# Redesigning a two-helix binder against a nucleotidyltransferase domain

An aspartate, paired with a second aspartate two positions further along the chain, is the most distinctive feature of this site. In nucleotidyltransferases, such acidic pairs commonly hold the metal ions used in catalysis. The target was a putative nucleotidyltransferase domain protein from *Vecturithrix granuli*, and the binder was a 71-residue minibinder. No binding was ever measured: the structures, like the outcomes, are all a model's predictions.

Target sequence: MTLNHEFVCILLKNTNTMVFIHKGTYPMKTQQSDAAYLPALPAHIQPQIAQIIRSFANDTKQLLHENIRAEYLFGSYATNRQTPQSDIDILIIVNHFTHDLQRQVSGLAADYSLKYDLYISPIVQDISAWEKNQYYHTLFYRDIIQQGIQL

Starting binder sequence: MSDDDDDDDDDFKERIERILRMIARKFGRRKRRFEAYFALSDGNDEQAEAFIDQLTTQLDAFLERLDELEQ

In silico complex, binder last:
């Protein structure tokens, strides 16, 4: 199996993507970002993996500092449905999104993933995009609110 | 001990290959979910496109590390 850009492009061609033009804004939400006030991760997560998740979150907070608004663990690890093939889904909400920040966060996640033989899947989202999800009560928003664990 | 140097690069490559397969499965399963996740009343799919771009960026990060191993 070839693990190069051509293989990745072939996989992406099998997806259907539509681009929408949209305008909308909402007031900012106040969320905790200080590590000293974070809830404990659930007991269903192995302590070693929980420590890796917290270490990654600490590094992203150092990288993003004042730009980060919130960070959540979600998906199967947050809901006790993880398997050995599950990724670790993390949402990072920022005040000012750039593709360079997205690349930096993905690079950090790749380093952690390779070091610990895990797959950390970070999603970096601008606060305005998060507010659209909140306004429309999308399934994504509902999952984060109902199941997300603040990091 | 100095015996494990030969295995590190092969182990790293195997991890990358496994992770790329996980991303490919996630892409296949999650494409329909991304569209449903961000279905807005006005048909806006920019959120779904942004999440697809996130997966592409993750893939690029692993491909960069693979290239570094192959030099």
């Amino acid at each position: 199996m070839t693990l190069n850009h051509e293989f990745v492009c072939i996989l992406l061609k099998n997806t259907n993507t539509m681009v929408f033009i949209h305008k909308g804004t909402y007031p900012m939400k106040t969320q905790q970002s200080d590590a000293a006030y974070l809830p404990a991760l659930p007991a269903h997560i192995q302590p070693q993996i929980a420590q890796i998740i917290r270490s990654f979150a600490n590094d992203t907070k150092q990288l993003l500092h004042e730009n980060i608004r919130a960070e959540y663990l979600f998906g199967s690890y947050a809901t006790n449905r993880q398997t050995p093939q599950s990724d670790i889904d993390i949402l990072i909400i920022v005040n000012h999104f750039t593709h360079d920040l997205q690349r930096q966060v993905s690079g950090l996640a790749a380093d952690y993933s390779l070091k610990y033989d895990l797959y950390i899947s970070p999603i970096v989202q601008d606060i305005s995009a998060w507010e659209k999800n909140q306004y429309y009560h999308t399934l994504f928003y509902r999952d984060i609110i109902q199941q997300g664990i603040q990091l | 001990m100095s015996d494990d140097d030969d295995d590190d690069d092969d182990d790293f490559k195997e991890r990358i290959e496994r992770i790329l397969r996980m991303i490919a499965r996630k892409f296949g399963r999650r494409k329909r979910r991304f569209e449903a996740y961000f279905a807005l009343s006005d048909g806006n799919d920019e959120q779904a496109e942004a999440f697809i771009d996130q997966l592409t960026t993750q893939l690029d990060a692993f491909l960069e590390r693979l290239d570094e191993l192959e030099q």

The target's acidic pair is D87 and D89. Around it lie a polar loop (Q85, S86), a strand carrying Y119, S121 and I123, and helices that contribute S106, A110, L114 and K132. In the starting model, the binder's helix 1 placed K26 and R30 against the two acids and R18 against the target's D117, while helix 2 lay along S106, A110 and the strand. Each step below mutated the incumbent, the best design so far.

## Step 1: F62M and L63T

Both mutations fell on helix 2 of the starting design. F62 packed against the target's A110, S113 and L114, and L63 against H5 and V8. What F62M and L63T did, basically, was reduce predicted binding, and by a wide margin. The incumbent stayed. The model gave no trustworthy placement for the variant, so its new contacts cannot be read. One likely factor is that threonine is smaller and more polar than leucine, and so less suited to a greasy contact.

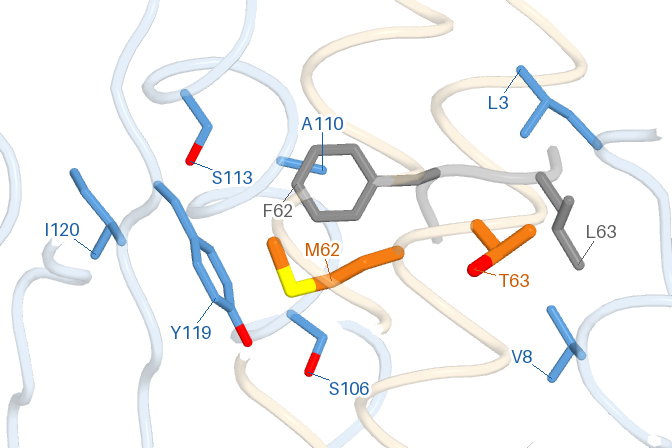
The binder's F62M and L63T near the target's V8, A110, S113 and Y119, with old side chains gray, new ones orange and target residues blue, the variant laid onto the earlier design's pose. These views use one predicted model apiece and draw its polar contacts as dashes; the discussion ignores those that don't recur across predictions.

## Step 2: R18F and A61G

On helix 1, R18 formed a salt bridge with the target's D117. On helix 2, the small A61 packed against S106. The variant carrying R18F and A61G was predicted to bind the target far less avidly than the incumbent, which was therefore kept. Again the modelled pose was too uncertain to show what F18 or G61 touched. R18F removed a positive charge that had faced an acid, which may account for part of the loss; the share due to A61G is unknown.

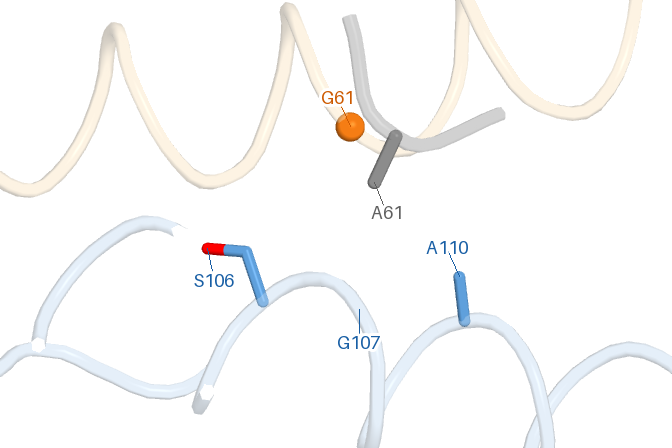
The binder's A61G beside the target's S106, G107 and A110, with the variant laid onto the earlier design's pose.

## Step 3: I23N, F38Y and L63V

I23, midway along helix 1, packed against the target's Y119. F38, near that helix's end, packed against F140, and L63 on helix 2 met H5 and V8. Under the I23N, F38Y, L63V variant, interaction with the target was predicted to be strongly disfavoured, and the starting design remained the incumbent. No reliable pose emerged for the new side chains. I23N exchanged a hydrophobic residue for a polar one against an aromatic ring, a plausible contributor, though three mutations were made at once.

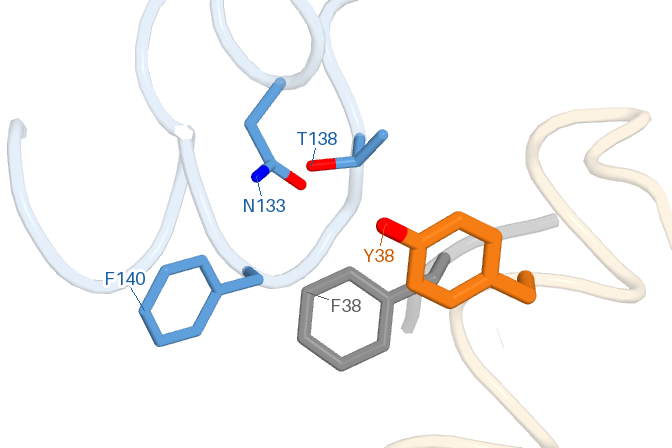
The binder's F38Y near the target's N133, T138 and F140, with the variant laid onto the earlier design's pose.

## Step 4: Q54L and F62Y

Q54 on helix 2 hydrogen-bonded to the target's Q102 and to the backbone of V124, and also packed against Q102, I123 and V124. F62 still covered A110, S113 and L114. What Q54L and F62Y did, basically, was cut predicted binding heavily, so the incumbent was unchanged. The variant's pose was not dependable. Leucine's side chain cannot hydrogen-bond, so Q54L probably gave up both of glutamine's polar links, but F62Y may have mattered too.

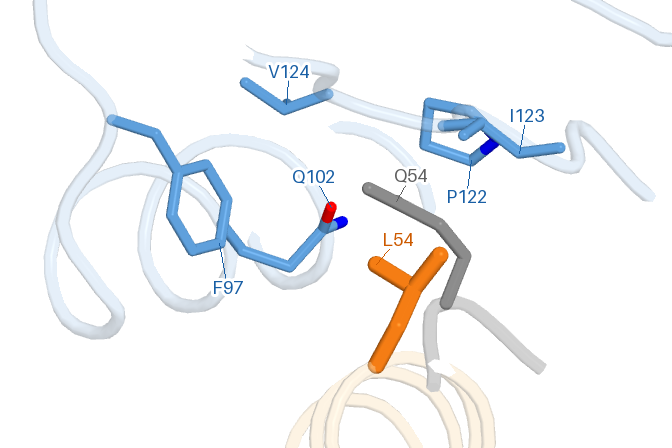
The binder's Q54L among the target's F97, Q102, P122, I123 and V124.

## Step 5: K26N, Q58N and F62L

K26 on helix 1 formed salt bridges with D87 and D89, packed against D87 and hydrogen-bonded to S121. Q58 on helix 2 hydrogen-bonded to Y119, S121 and the backbone of P122, and packed against S121 and P122. F62 kept its contacts with A110, S113 and L114. The variant with K26N, Q58N and F62L was predicted to bind the target plainly more avidly than the incumbent, and it became the new one.

N26 now hydrogen-bonded to the backbone of Q85. N58 reached S106 while keeping P122, and L62 packed against A110, L114 and Y119. The pose shifted, and the binder's R30 added a hydrogen bond to S121 and packing on D87. With R30 still bridging both acids, the loss of K26's charge was probably affordable. Which of the three mutations helped cannot be told.

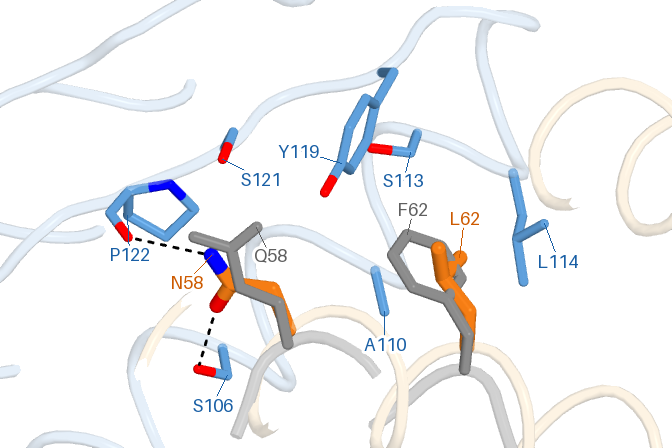
The binder's Q58N and F62L near the target's S106, A110, L114, Y119 and P122.

## Step 6: D11F and N44L

D11, at the start of helix 1, and N44, in the loop between the helices, had no steady contact with the target. Under the D11F, N44L variant, interaction with the target was predicted to be clearly favoured, and these mutations too were carried forward. F11 still touched nothing steadily, whereas L44 packed against the target's K132. Elsewhere, Q47 gained a hydrogen bond to the backbone of A129 and L62 lost its contact with L114. The new leucine contact may have helped, since a lysine's long carbon chain can pack with a hydrophobic residue, but D11F was not tested apart from it.

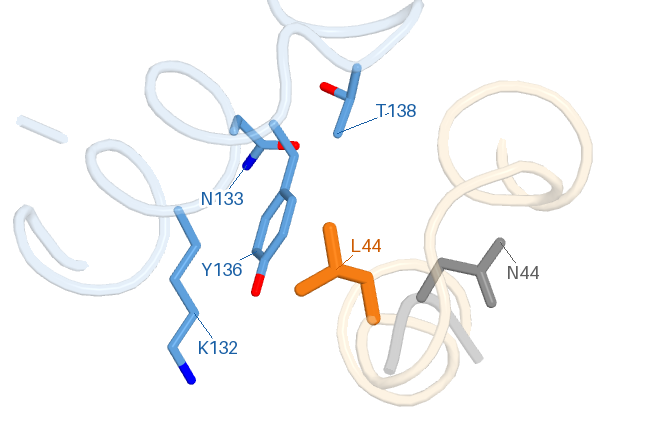
The binder's N44L near the target's K132, N133, Y136 and T138, with the old binder laid onto the new pose.

## Step 7: E17W, R18Y and I23Y

All three mutations lay on helix 1. E17 had no steady contact, R18 bridged to the target's D117, and I23 packed against Y119. What E17W, R18Y and I23Y did, basically, was reduce predicted binding, so the incumbent from Step 6 stayed. W17 found no steady contact, Y18 hydrogen-bonded to Q85, and Y23 still packed against Y119. R15 also lost its packing on L114. As with R18F, the positive charge facing D117 was gone, which probably counted against the variant.

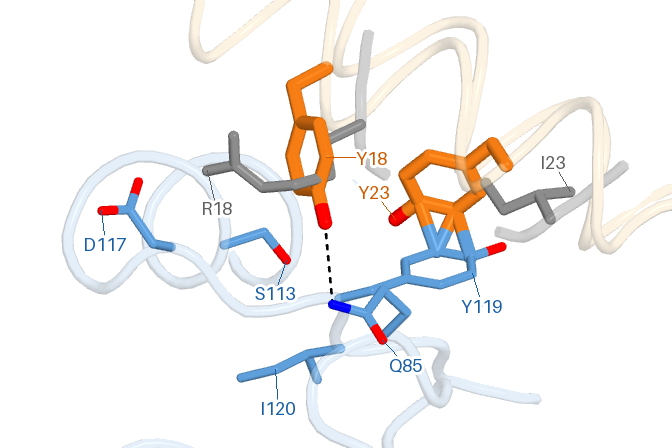
The binder's R18Y and I23Y near the target's Q85, S113, D117 and Y119.

## Step 8: I23V, R30N and F51I

I23 packed against Y119. R30 on helix 1 bridged to D87 and D89, packed against D87 and hydrogen-bonded to S121. F51 on helix 2 packed against I123, Q125 and F140. The I23V, R30N, F51I variant was predicted to bind the target far less avidly than the incumbent, which was retained. V23 kept Y119, N30 kept only a hydrogen bond to D87, and I51 kept only I123. R15 also lost contacts with L114 and K115. Asparagine carries no charge, so the loss of both salt bridges is a likely cause.

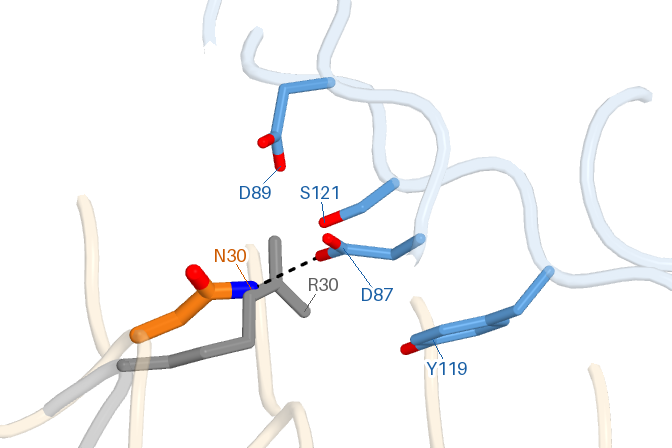
The binder's R30N near the target's D87, D89, Y119 and S121.

## Step 9: F34Y and A61V

F34 on helix 1 packed against the target's I123, and A61 on helix 2 against S106. Under the F34Y, A61V variant, interaction with the target was predicted to be disfavoured, and the incumbent held. Yet Y34 still packed against I123 and V61 against S106. The binder's E64 even gained a salt bridge with R103, while L62 moved from Y119 to L114. These contacts do not explain the drop.

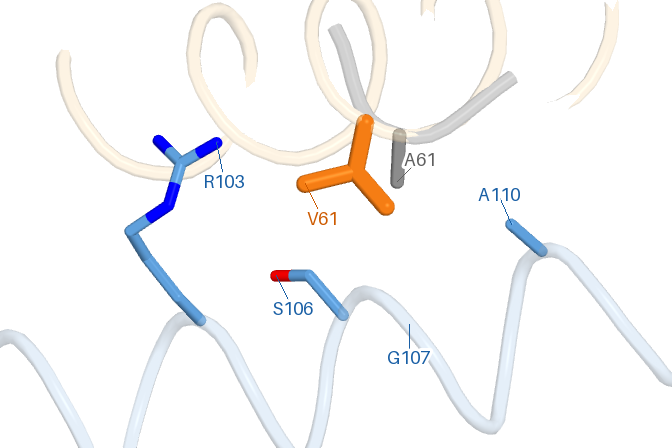
The binder's A61V near the target's R103, S106, G107 and A110.

## Step 10: K13R and F51Y

K13, early in helix 1, had no steady contact, while F51 packed against I123, Q125 and F140. What K13R and F51Y did, basically, was weaken predicted binding severely, leaving the incumbent in place. R13 touched nothing steadily either. Y51 kept I123 but lost Q125 and F140, and R29 gained a salt bridge with D87. Tyrosine is more polar than phenylalanine, which may have suited this mostly greasy pocket less well.

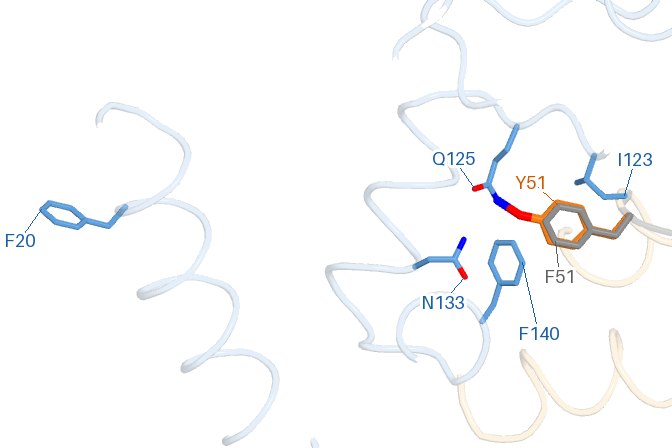
The binder's F51Y near the target's F20, I123, Q125, N133 and F140.

## Step 11: I19G and R30M

I19 on helix 1 packed against the target's S113 and Y119, and R30 held D87, D89 and S121. The I19G, R30M variant was predicted to bind the target much less avidly than the incumbent, which stayed. G19 made no steady contact, and M30 packed against I123 instead of holding the acids. Methionine is uncharged, so the acidic pair probably lost its main partner; glycine's lack of a side chain may have added to the cost.

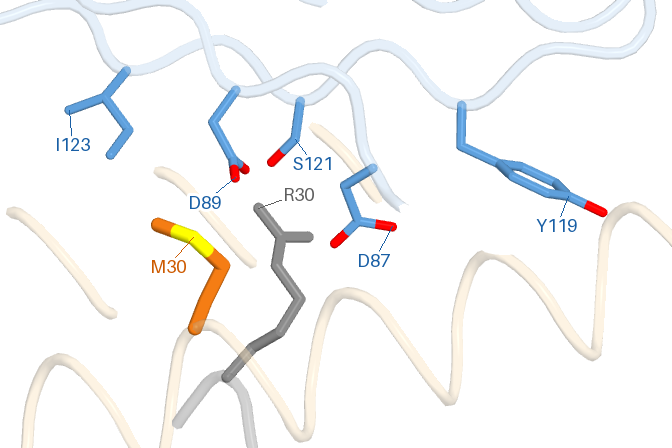
The binder's R30M near the target's D87, D89, S121 and I123.

## Step 12: R33K and R65K

R33 on helix 1 only grazed the target's G75. R65, near the end of helix 2, formed a salt bridge with D111, hydrogen-bonded to the backbone of G107 and packed against G107 and L114. Under the R33K, R65K variant, interaction with the target was predicted to be essentially unaffected, and the incumbent was kept. K33 still grazed G75. K65 kept the bridge to D111 and packed against A110, but lost G107 and L114. Both swaps preserved positive charge, which probably explains the small effect.

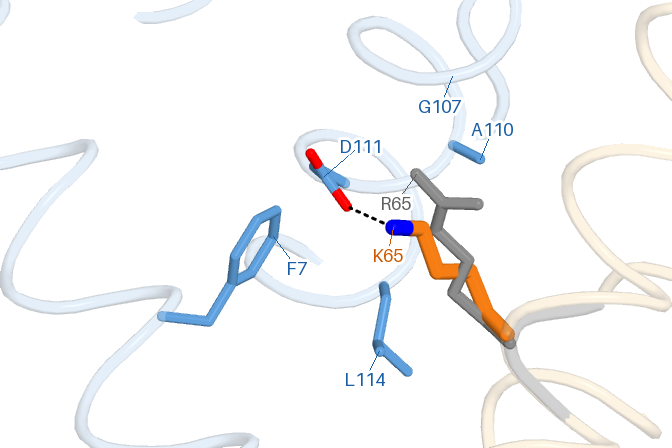
The binder's R65K near the target's G107, A110, D111 and L114.

## Step 13: I19G and Q47N

I19 packed against S113 and Y119. Q47 on helix 2 hydrogen-bonded to Q125, N133 and the backbone of A129. What I19G and Q47N did, basically, was lower predicted binding by a large amount, so the incumbent stood. G19 again touched nothing steadily, while N47 kept Q125 and N133 but lost A129. Asparagine is shorter than glutamine, which may be why that third link went. The two mutations' shares cannot be separated.

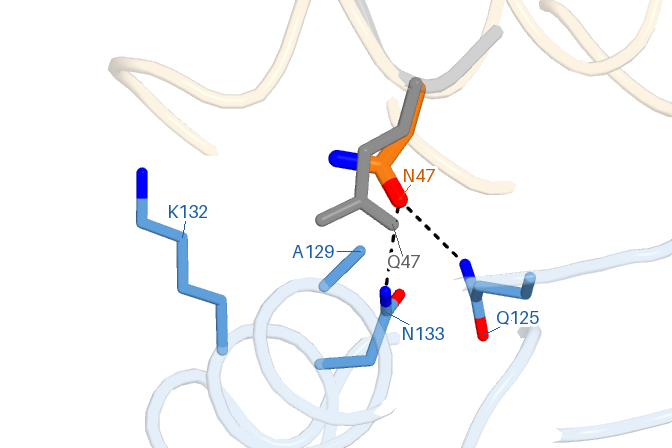
The binder's Q47N near the target's Q125, A129, K132 and N133.

## Step 14: R25Q, Q47R and E70K

R25 on helix 1 hydrogen-bonded to the target's Q85, Q47 held Q125, N133 and A129, and E70, near the binder's end, touched nothing steadily. The R25Q, Q47R, E70K variant was predicted to bind the target far less avidly than the incumbent, which remained. None of the three new residues made a steady contact, although Q54 gained hydrogen bonds to Q102, S106 and the backbone of P122. Arginine is bulkier than glutamine and charged, and the target's K132 lies close by, so repulsion may have played a part.

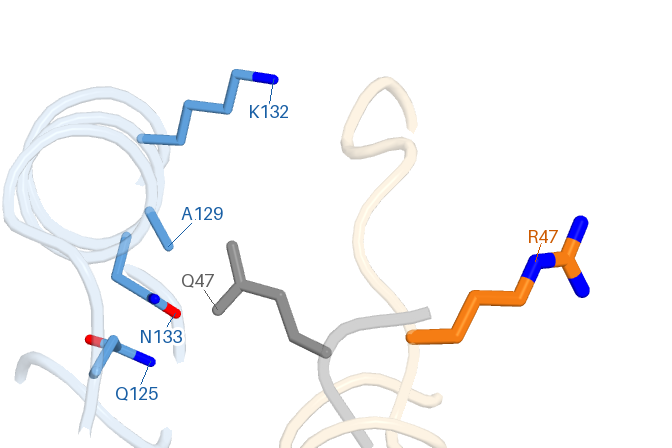
The binder's Q47R near the target's Q125, A129, K132 and N133.

## Step 15: R30N and F51I

This pair repeated two mutations from Step 8 without I23V. R30 held D87, D89 and S121, and F51 packed against I123, Q125 and F140. Under the R30N, F51I variant, interaction with the target was predicted to be disfavoured, though less severely than in Step 8, and the incumbent stayed. N30 kept a hydrogen bond to D87, and I51 kept I123. The comparison suggests that I23V carried a cost of its own, perhaps because valine is smaller than isoleucine.

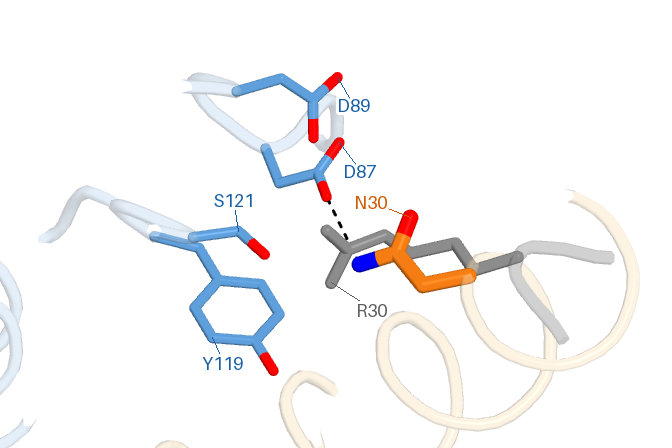
The binder's R30N near the target's D87, D89, Y119 and S121.

## Step 16: R15W and R30V

R15, early in helix 1, formed a salt bridge with D117, hydrogen-bonded to the backbone of L114 and K115, and packed against L114 and D117. R30 held the acidic pair. What R15W and R30V did, basically, was reduce predicted binding sharply, and the incumbent was kept. W15 made no steady contact, and V30 merely brushed D87. F12, I16 and I19 also lost packing. Two positive charges had been removed from an acidic surface, a likely reason for the fall.

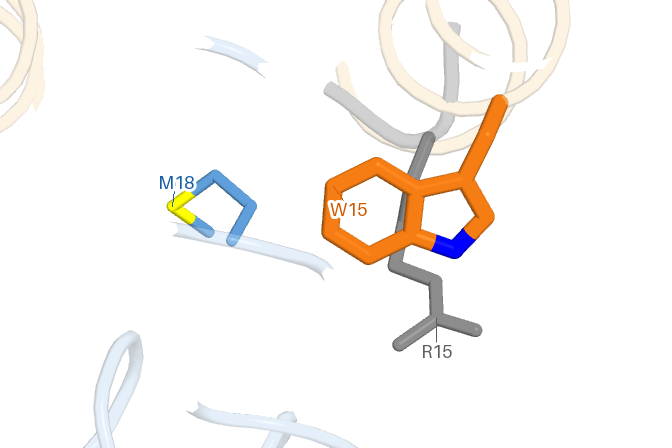
The binder's R15W near the target's M18, with the old binder laid onto the new pose.

## Step 17: F27Y, F51I and E70L

F27 on helix 1 and E70 on helix 2 had no steady contact, while F51 packed against I123, Q125 and F140. The F27Y, F51I, E70L variant was predicted to bind the target less avidly than the incumbent. Y27 and L70 touched nothing steadily, and I51 kept only I123. R15 also lost its contacts with L114 and the backbone of K115. Isoleucine is smaller than phenylalanine and not aromatic, so it probably filled the pocket less well.

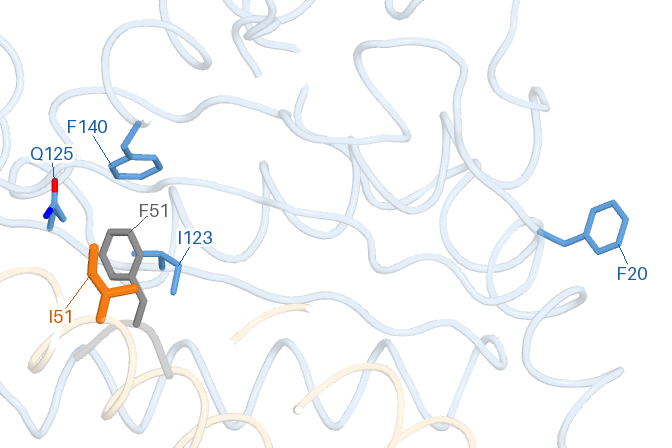
The binder's F51I near the target's F20, I123, Q125 and F140.

## The final design

The best design was therefore the incumbent from Step 6, carrying D11F, K26N, N44L, Q58N and F62L. It was predicted to bind far better than the starting design, through an interface modelled with confidence.

Final binder sequence: MSDDDDDDDDFFKERIERILRMIARNFGRRKRRFEAYFALSDGLDEQAEAFIDQLTTNLDALLERLDELEQ

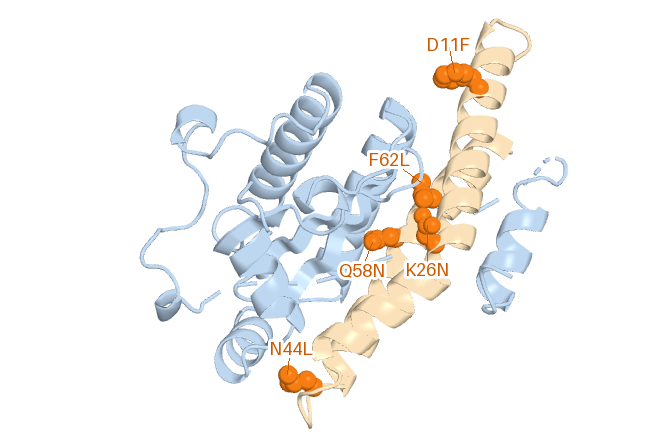
The whole final complex, with the target pale blue, the binder pale orange and the side chains that differ from the start shown as orange spheres.

## What this target wants from a binder

The predictions favor positive charge opposite the target's acids. R30 serves D87 and D89, and every variant that replaced it with N, M or V fell, although always alongside other mutations. R15 and R18 serve D117, and their uncharged replacements also fell in company. At position 65, lysine appeared to do nearly as well as arginine, as both can bridge to D111. K26 shows that not every charge is needed: asparagine there was part of a favoured set.

The predictions also favor well-fitted hydrophobic residues. At position 51, phenylalanine spans I123, Q125 and F140, and both isoleucine and tyrosine lost part of that contact in variants that ranked lower. I19 and I23 pack against Y119; glycine at 19 looked costly, and N, Y and V at 23 all appeared in weaker variants. Position 62 accepted leucine within a favoured set, and L44 offers a contact with K132.

Along the strand and the neighbouring helix, polar side chains of the right length seem to matter. Q47 links Q125, N133 and A129, and neither asparagine nor arginine was favoured in its place. Q54 and N58 reach the backbone of V124 and P122. A61 sits against S106, where both glycine and valine appeared in poorer variants, so a small alanine is the safer choice.

What to avoid, on these predictions, is stripping charge from the arginines that face acids, trimming or adding polarity to the hydrophobic contacts, and altering Q47. Most mutations were tested in groups, so these lessons are strongest where several variants agree, and all of them await experiment.